Mutating a minibinder against a Bartonella ASCH domain-containing protein

The target was an ASCH domain-containing protein from Bartonella.

Target sequence: MVAYSFQNQFASSVANGLKRQTTRPIRKNRHAKIGDKLQLFTGLRTKECRKLLTKEPICTAVDAIEIHLSDCTHAKIERIVVNGRELLDDEVEAFAKADGFLGSATQAPSEEMAAFFHHFYGSGVFRGRVIHW

Starting binder sequence: QSLSAARQNPAYGQVQFFYDDALASLASGSEEDRKEARDELLELYRENPDIILALLEESENEYAAEFRAWLEANQ

All structures and binding effects here are model predictions, and experiments might show something different.

Round 1 tested S28A in helix 2 of the starting binder, the first template. Ser28 rested against the target's Gln39 and Phe41. Predicted affinity held about level, so the template stayed as it was. Alanine still touched Gln39 but lost Phe41, suggesting that the serine hydroxyl contributed little.

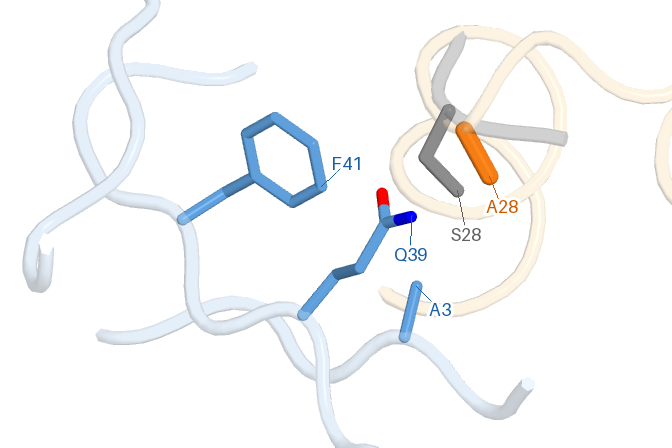
S28A beside the target's Ala3, Gln39 and Phe41, with the old side chain in gray, the new one in orange and target residues in blue. Throughout, dashed lines are the polar contacts of just the one model drawn; the text goes by what most predictions agree on, which may be fewer bonds.

In round 2, Y19I replaced a helix 2 tyrosine that lay against the target's Arg45. The mutation was predicted to destabilize the complex severely and was discarded. The variant could not be placed on the target with confidence, so its contacts are unknown. An aromatic ring can offer arginine a flat, electron-rich surface, which isoleucine cannot, and this may explain the loss.

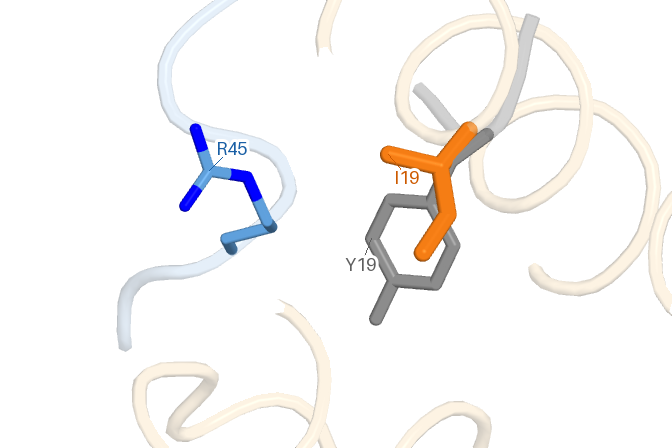
Y19I with the target's Arg45.

Round 3 brought D33I to helix 3, where Asp33 only grazed the target's Met1. The variant was about equal by the score and was not kept. Isoleucine packed against Met1, and the binder's Leu55 reached the target's Arg45, but these extra contacts apparently counted for little.

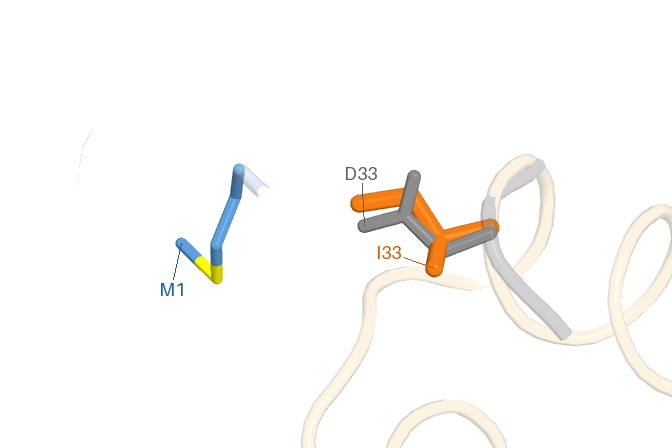
D33I with the target's Met1.

The mutation in round 4 was F17D. Phe17, in helix 2, nestled against the target's Phe116, Phe120 and Tyr121. Binding was predicted to be essentially unchanged, and phenylalanine stayed. Aspartate formed a salt bridge with the target's Arg24 and a hydrogen bond to Tyr121. These polar interactions may have made up for the lost aromatic packing.

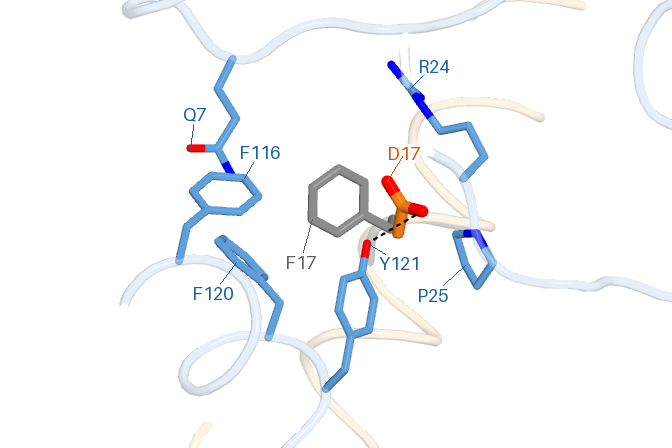
F17D among the target's Arg24, Phe116, Phe120 and Tyr121.

Round 5 tried G13M at a helix 2 glycine that scarcely reached the target's Phe120. Predicted affinity neither rose nor fell appreciably, and the mutation was set aside. Methionine lay across the target's His119 and Phe120, but ordering such a flexible side chain may cost about as much as its packing returns.

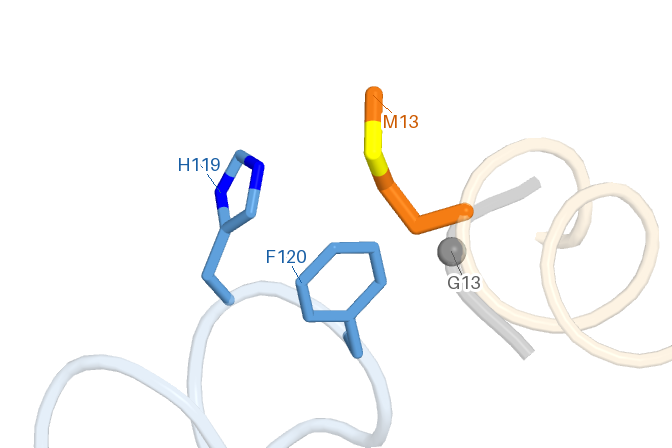
G13M near the target's His119 and Phe120.

In round 6, E58I removed a helix 4 glutamate that formed a salt bridge with the target's Arg45. The variant was level with the template by the score, so Glu58 remained. Isoleucine only brushed the arginine. The bridge seemed dispensable, perhaps because the binder's Asp20 also paired with Arg45.

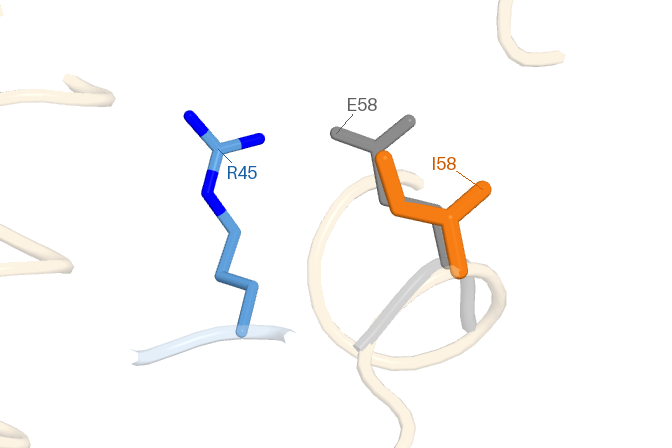
E58I with the target's Arg45.

Round 7 examined F18I in helix 2, where Phe18 leaned on the target's Pro25 and Arg27. The mutation was predicted to have little effect on binding and was not adopted. Isoleucine made no lasting contact with the target, which implied that the ring's packing had been worth little.

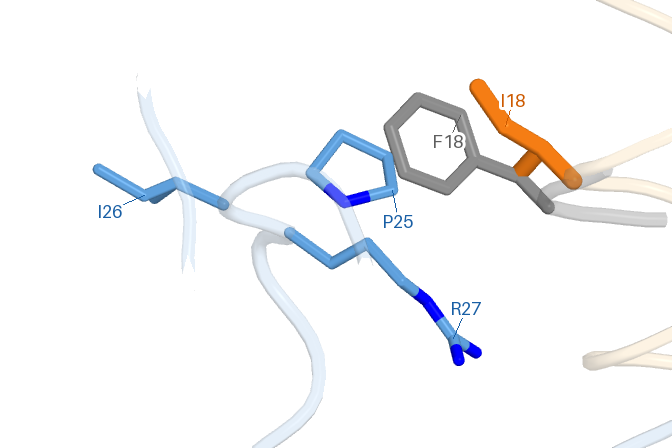
F18I beside the target's Pro25, Ile26 and Arg27.

Round 8 made the mutation D21R, also in helix 2. Asp21 touched the target's Tyr4, hydrogen-bonded to the backbone of Ser5 and formed salt bridges with Arg24 and Arg27. Predicted affinity fell steeply, and the template was retained. No reliable bound arrangement emerged for the variant. A long, positive side chain would probably be repelled by those arginines, and it could not accept a backbone hydrogen bond as aspartate can.

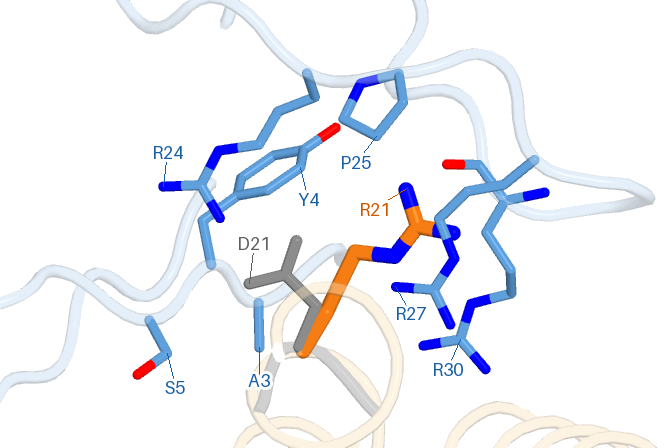
D21R, with the variant laid onto the template's pose, near the target's Tyr4, Ser5, Arg24 and Arg27.

In round 9, N61S altered the binder loop after helix 4, where Asn61 hydrogen-bonded to the backbone of the target's Leu44. This mutation was predicted to strengthen binding, and the variant became the template. Serine preserved that bond, added a backbone-to-backbone hydrogen bond with the target's Arg45 and packed against Arg45 and Thr46, although the binder's Glu58 lost its salt bridge. The shorter polar side chain probably let the two loops settle closer together.

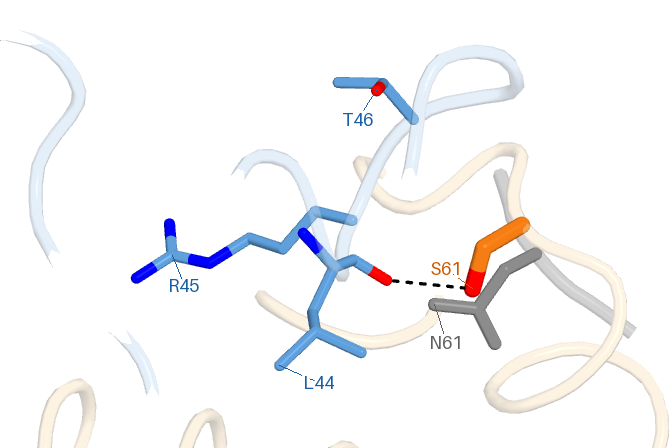
N61S against the target's Leu44, Arg45 and Thr46.

Round 10 applied Q14A to helix 2 of the new template. Gln14 touched the target's Tyr121 and shared a backbone-to-backbone hydrogen bond with Phe120. The predicted stability of the complex hardly moved, and glutamine stayed. Alanine kept both contacts, suggesting that they needed little of the side chain. Elsewhere, the binder's Glu36 lost its salt bridge to the target's Arg30 at no evident cost.

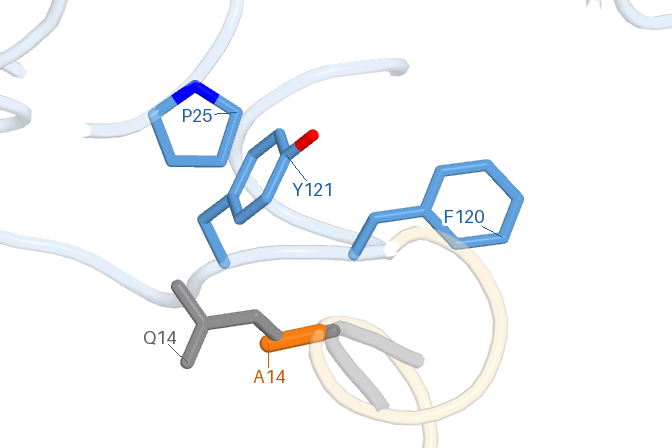
Q14A with the target's Pro25, Phe120 and Tyr121.

The mutation in round 11 was F17L. In this template, Phe17 contacted the target's Gln7, Phe116, Phe120 and Tyr121. The variant was superior by the score and took over as the template, now carrying both N61S and F17L. Leucine packed against only Phe120 and Tyr121. The binder's Gln16 and Asp20 gained packing against the target's Arg45, while Gln16 and Ser61 lost hydrogen bonds to it. The contacts do not clearly explain the gain. Since aspartate had also been tolerated, the ring was apparently unnecessary, and leucine may have fitted more easily while remaining hydrophobic.

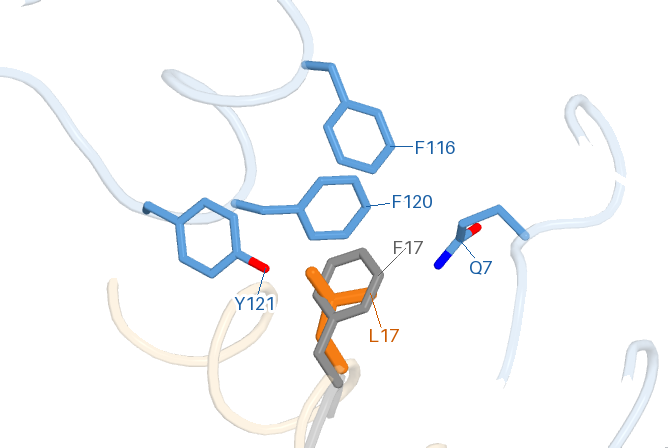
F17L among the target's Gln7, Phe116, Phe120 and Tyr121.

Round 12 tested E40K in helix 3. Glu40 formed a salt bridge with the target's Arg27 and both touched and hydrogen-bonded to Asn29. The mutation was predicted to impair binding greatly and was rejected. Lysine found no stable partner, and the binder's Ala24 lost contact with the target's Tyr4. The binder's Asp21 picked up a bridge to Arg27, but that evidently did not compensate for putting a positive charge near an already positive loop.

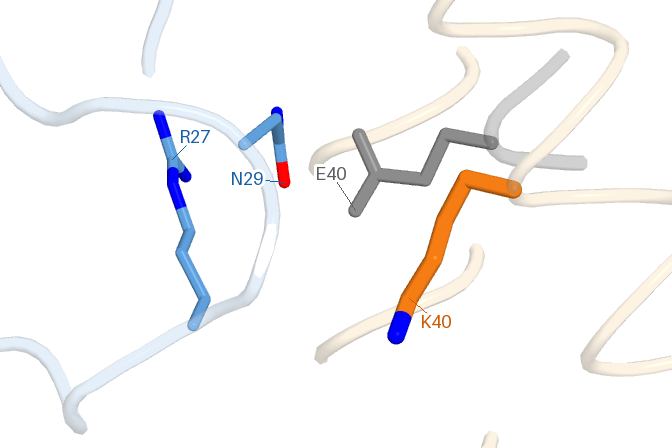
E40K near the target's Arg27 and Asn29.

In round 13, F18A trimmed the binder ring that lay on the target's Pro25 and Arg27. Predicted affinity was much the same, and the template did not change. Alanine made only a glancing contact with Arg27, and the binder's Glu40 lost its contacts with the target's Asn29. Together with F18I, this suggested that position 18 carried little of the interface. It also hinted that Glu40 mattered more for its charge than for its hold on Asn29.

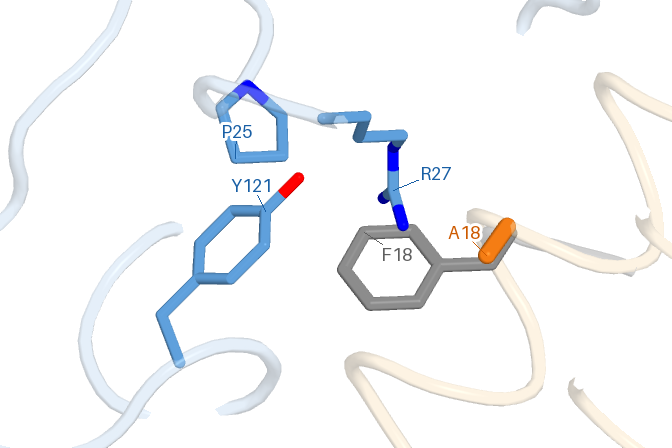
F18A with the target's Pro25, Arg27 and Tyr121.

Round 14 introduced L23I at a helix 2 leucine that packed against the target's Leu44. By the score the variant was far inferior, so leucine remained. Isoleucine still reached Leu44, and the binder's Glu60 gained contact with the target's Thr46. However, the binder's Asp20 and Ser61 stopped packing against Arg45, and its Ala24 slipped off Tyr4. Isoleucine branches closer to the backbone than leucine, and that difference in shape may have shifted how the helix sat.

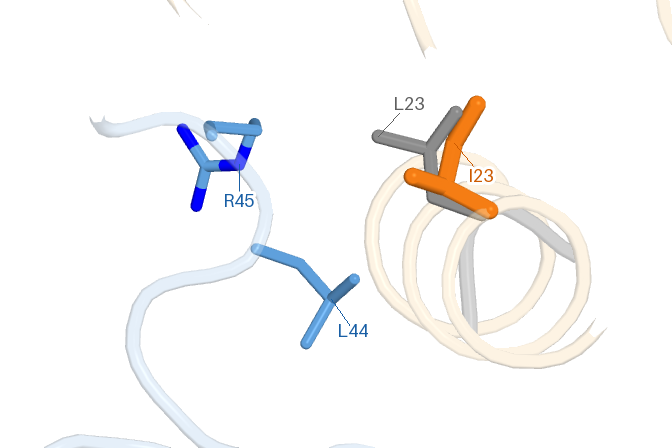
L23I beside the target's Leu44 and Arg45.

The mutation in round 15 was S28H. In this template, the backbone of Ser28 hydrogen-bonded to the target's Gln39. Binding was predicted to weaken sharply, and the variant was dropped. Histidine kept the bond and packed against the target's Phe41, but the binder's Ala24 and Ala27 lost that ring, and Ala24 moved from Tyr4 to Leu44. New contacts from the binder's Asp21 to Arg27 and Glu60 to Thr46 did not make up for it. With alanine tolerated earlier, the likely problem was bulk prying the helix away from the target's strands.

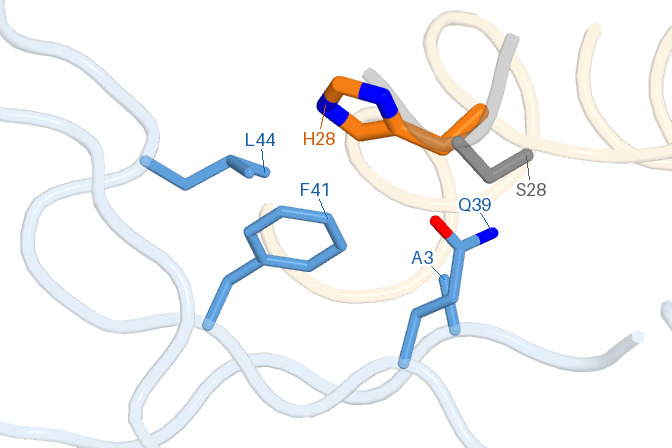
S28H among the target's Ala3, Gln39, Phe41 and Leu44.

Round 16 tried S61A in the binder loop. Ser61 hydrogen-bonded to the backbone of the target's Leu44 and packed against Arg45 and Thr46. The mutation was predicted to destabilize the complex substantially, and serine stayed. Alanine only skimmed those residues. Some packing appeared elsewhere, but the binder's Gln14 lost its backbone bond to Phe120, and its Asp20 no longer packed against Arg45. Asparagine and serine could both donate a side-chain hydrogen bond, so small size alone was apparently not enough.

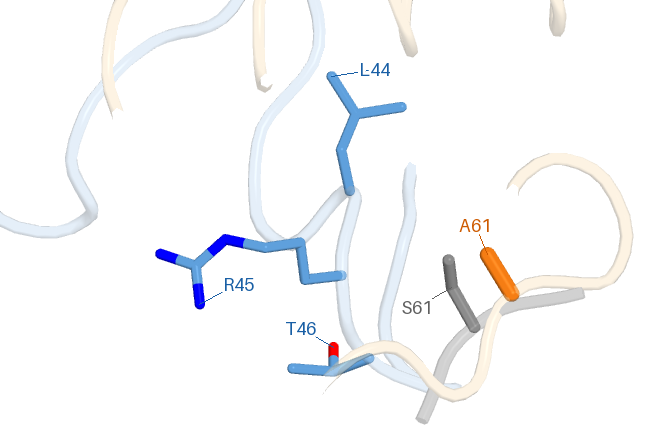
S61A against the target's Leu44, Arg45 and Thr46.

In round 17, S59N enlarged a serine in the same loop that rested on the target's Arg45. Predicted affinity fell a long way, and the mutation was not kept. Asparagine still touched Arg45, while the neighboring Glu60 lost its packing against the target's Lys47. So small a change in contacts does not explain the drop, though the larger side chain may have distorted the loop.

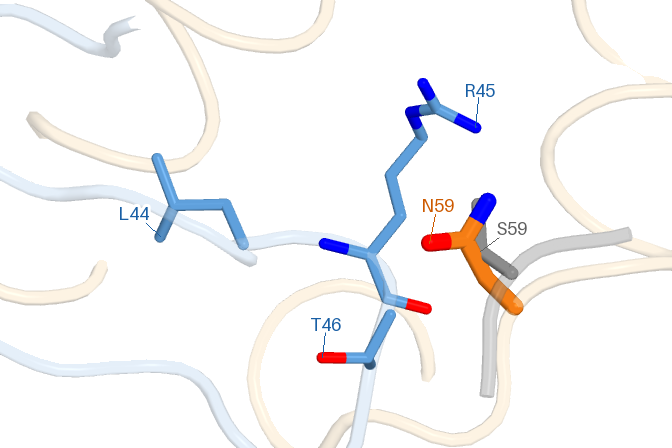
S59N with the target's Leu44, Arg45 and Thr46.

Round 18 applied Q14A to the template containing Leu17, where Gln14 still bonded to the backbone of the target's Phe120 and touched Tyr121. The variant was comparable by the score and was not adopted. Alanine again preserved both contacts. The binder's Gln16 and Ser61 regained hydrogen bonds to the target's Arg45, and Gln16 reached Phe120, while Gln16 and Asp20 lost packing against Arg45. These exchanges seemed to cancel out.

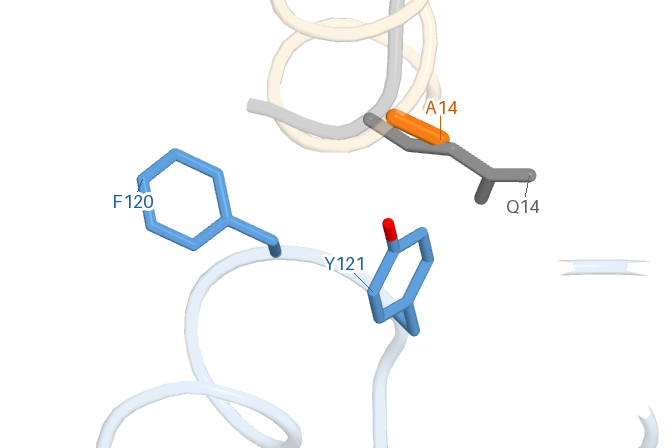
Q14A with the target's Phe120 and Tyr121.

The best design overall was the template from round 11, carrying F17L and N61S. It was far superior to the starting binder by the score, and its interface was modelled with confidence.

Final binder sequence: QSLSAARQNPAYGQVQLFYDDALASLASGSEEDRKEARDELLELYRENPDIILALLEESESEYAAEFRAWLEANQ

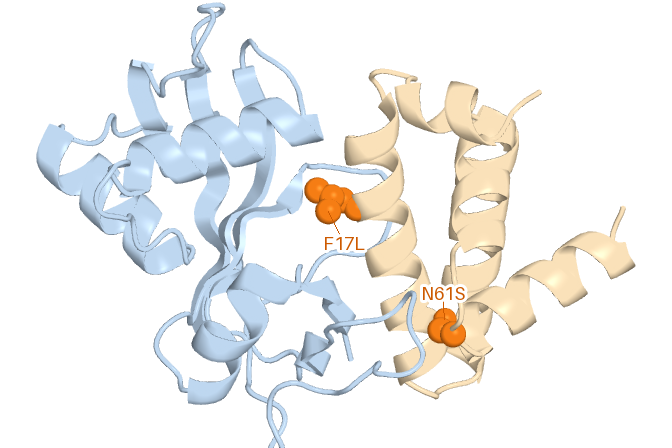
The whole final complex, with the target in pale blue, the binder in pale orange and the side chains that differ from the start as orange spheres.

For this target, the predictions favor a binder whose helix 2 lies close against the surface, with acidic residues facing the arginines. Binder positions 21 and 40 suit carboxylates, near the target's Arg24 and Arg27, and a positive charge at either should be avoided. Around the target's Leu44, Arg45 and Thr46, the predictions favor tyrosine at binder position 19, leucine at 23 and serine at both 59 and 61, with the hydroxyl at 61 reaching the target's backbone. Even modest substitutions there, namely isoleucine at 23, asparagine at 59 and alanine at 61, carried large predicted penalties, as did isoleucine at 19.

Against the target's Phe120 and Tyr121, leucine was the favored residue among those tried at binder position 17. Position 28 is best kept small, leaving Ala24 and Ala27 room to meet the target's Phe41. Binder positions 13, 14, 18, 33 and 58 tolerated the mutations tested, and adding hydrophobic contacts at 13 or 33 brought no predicted gain.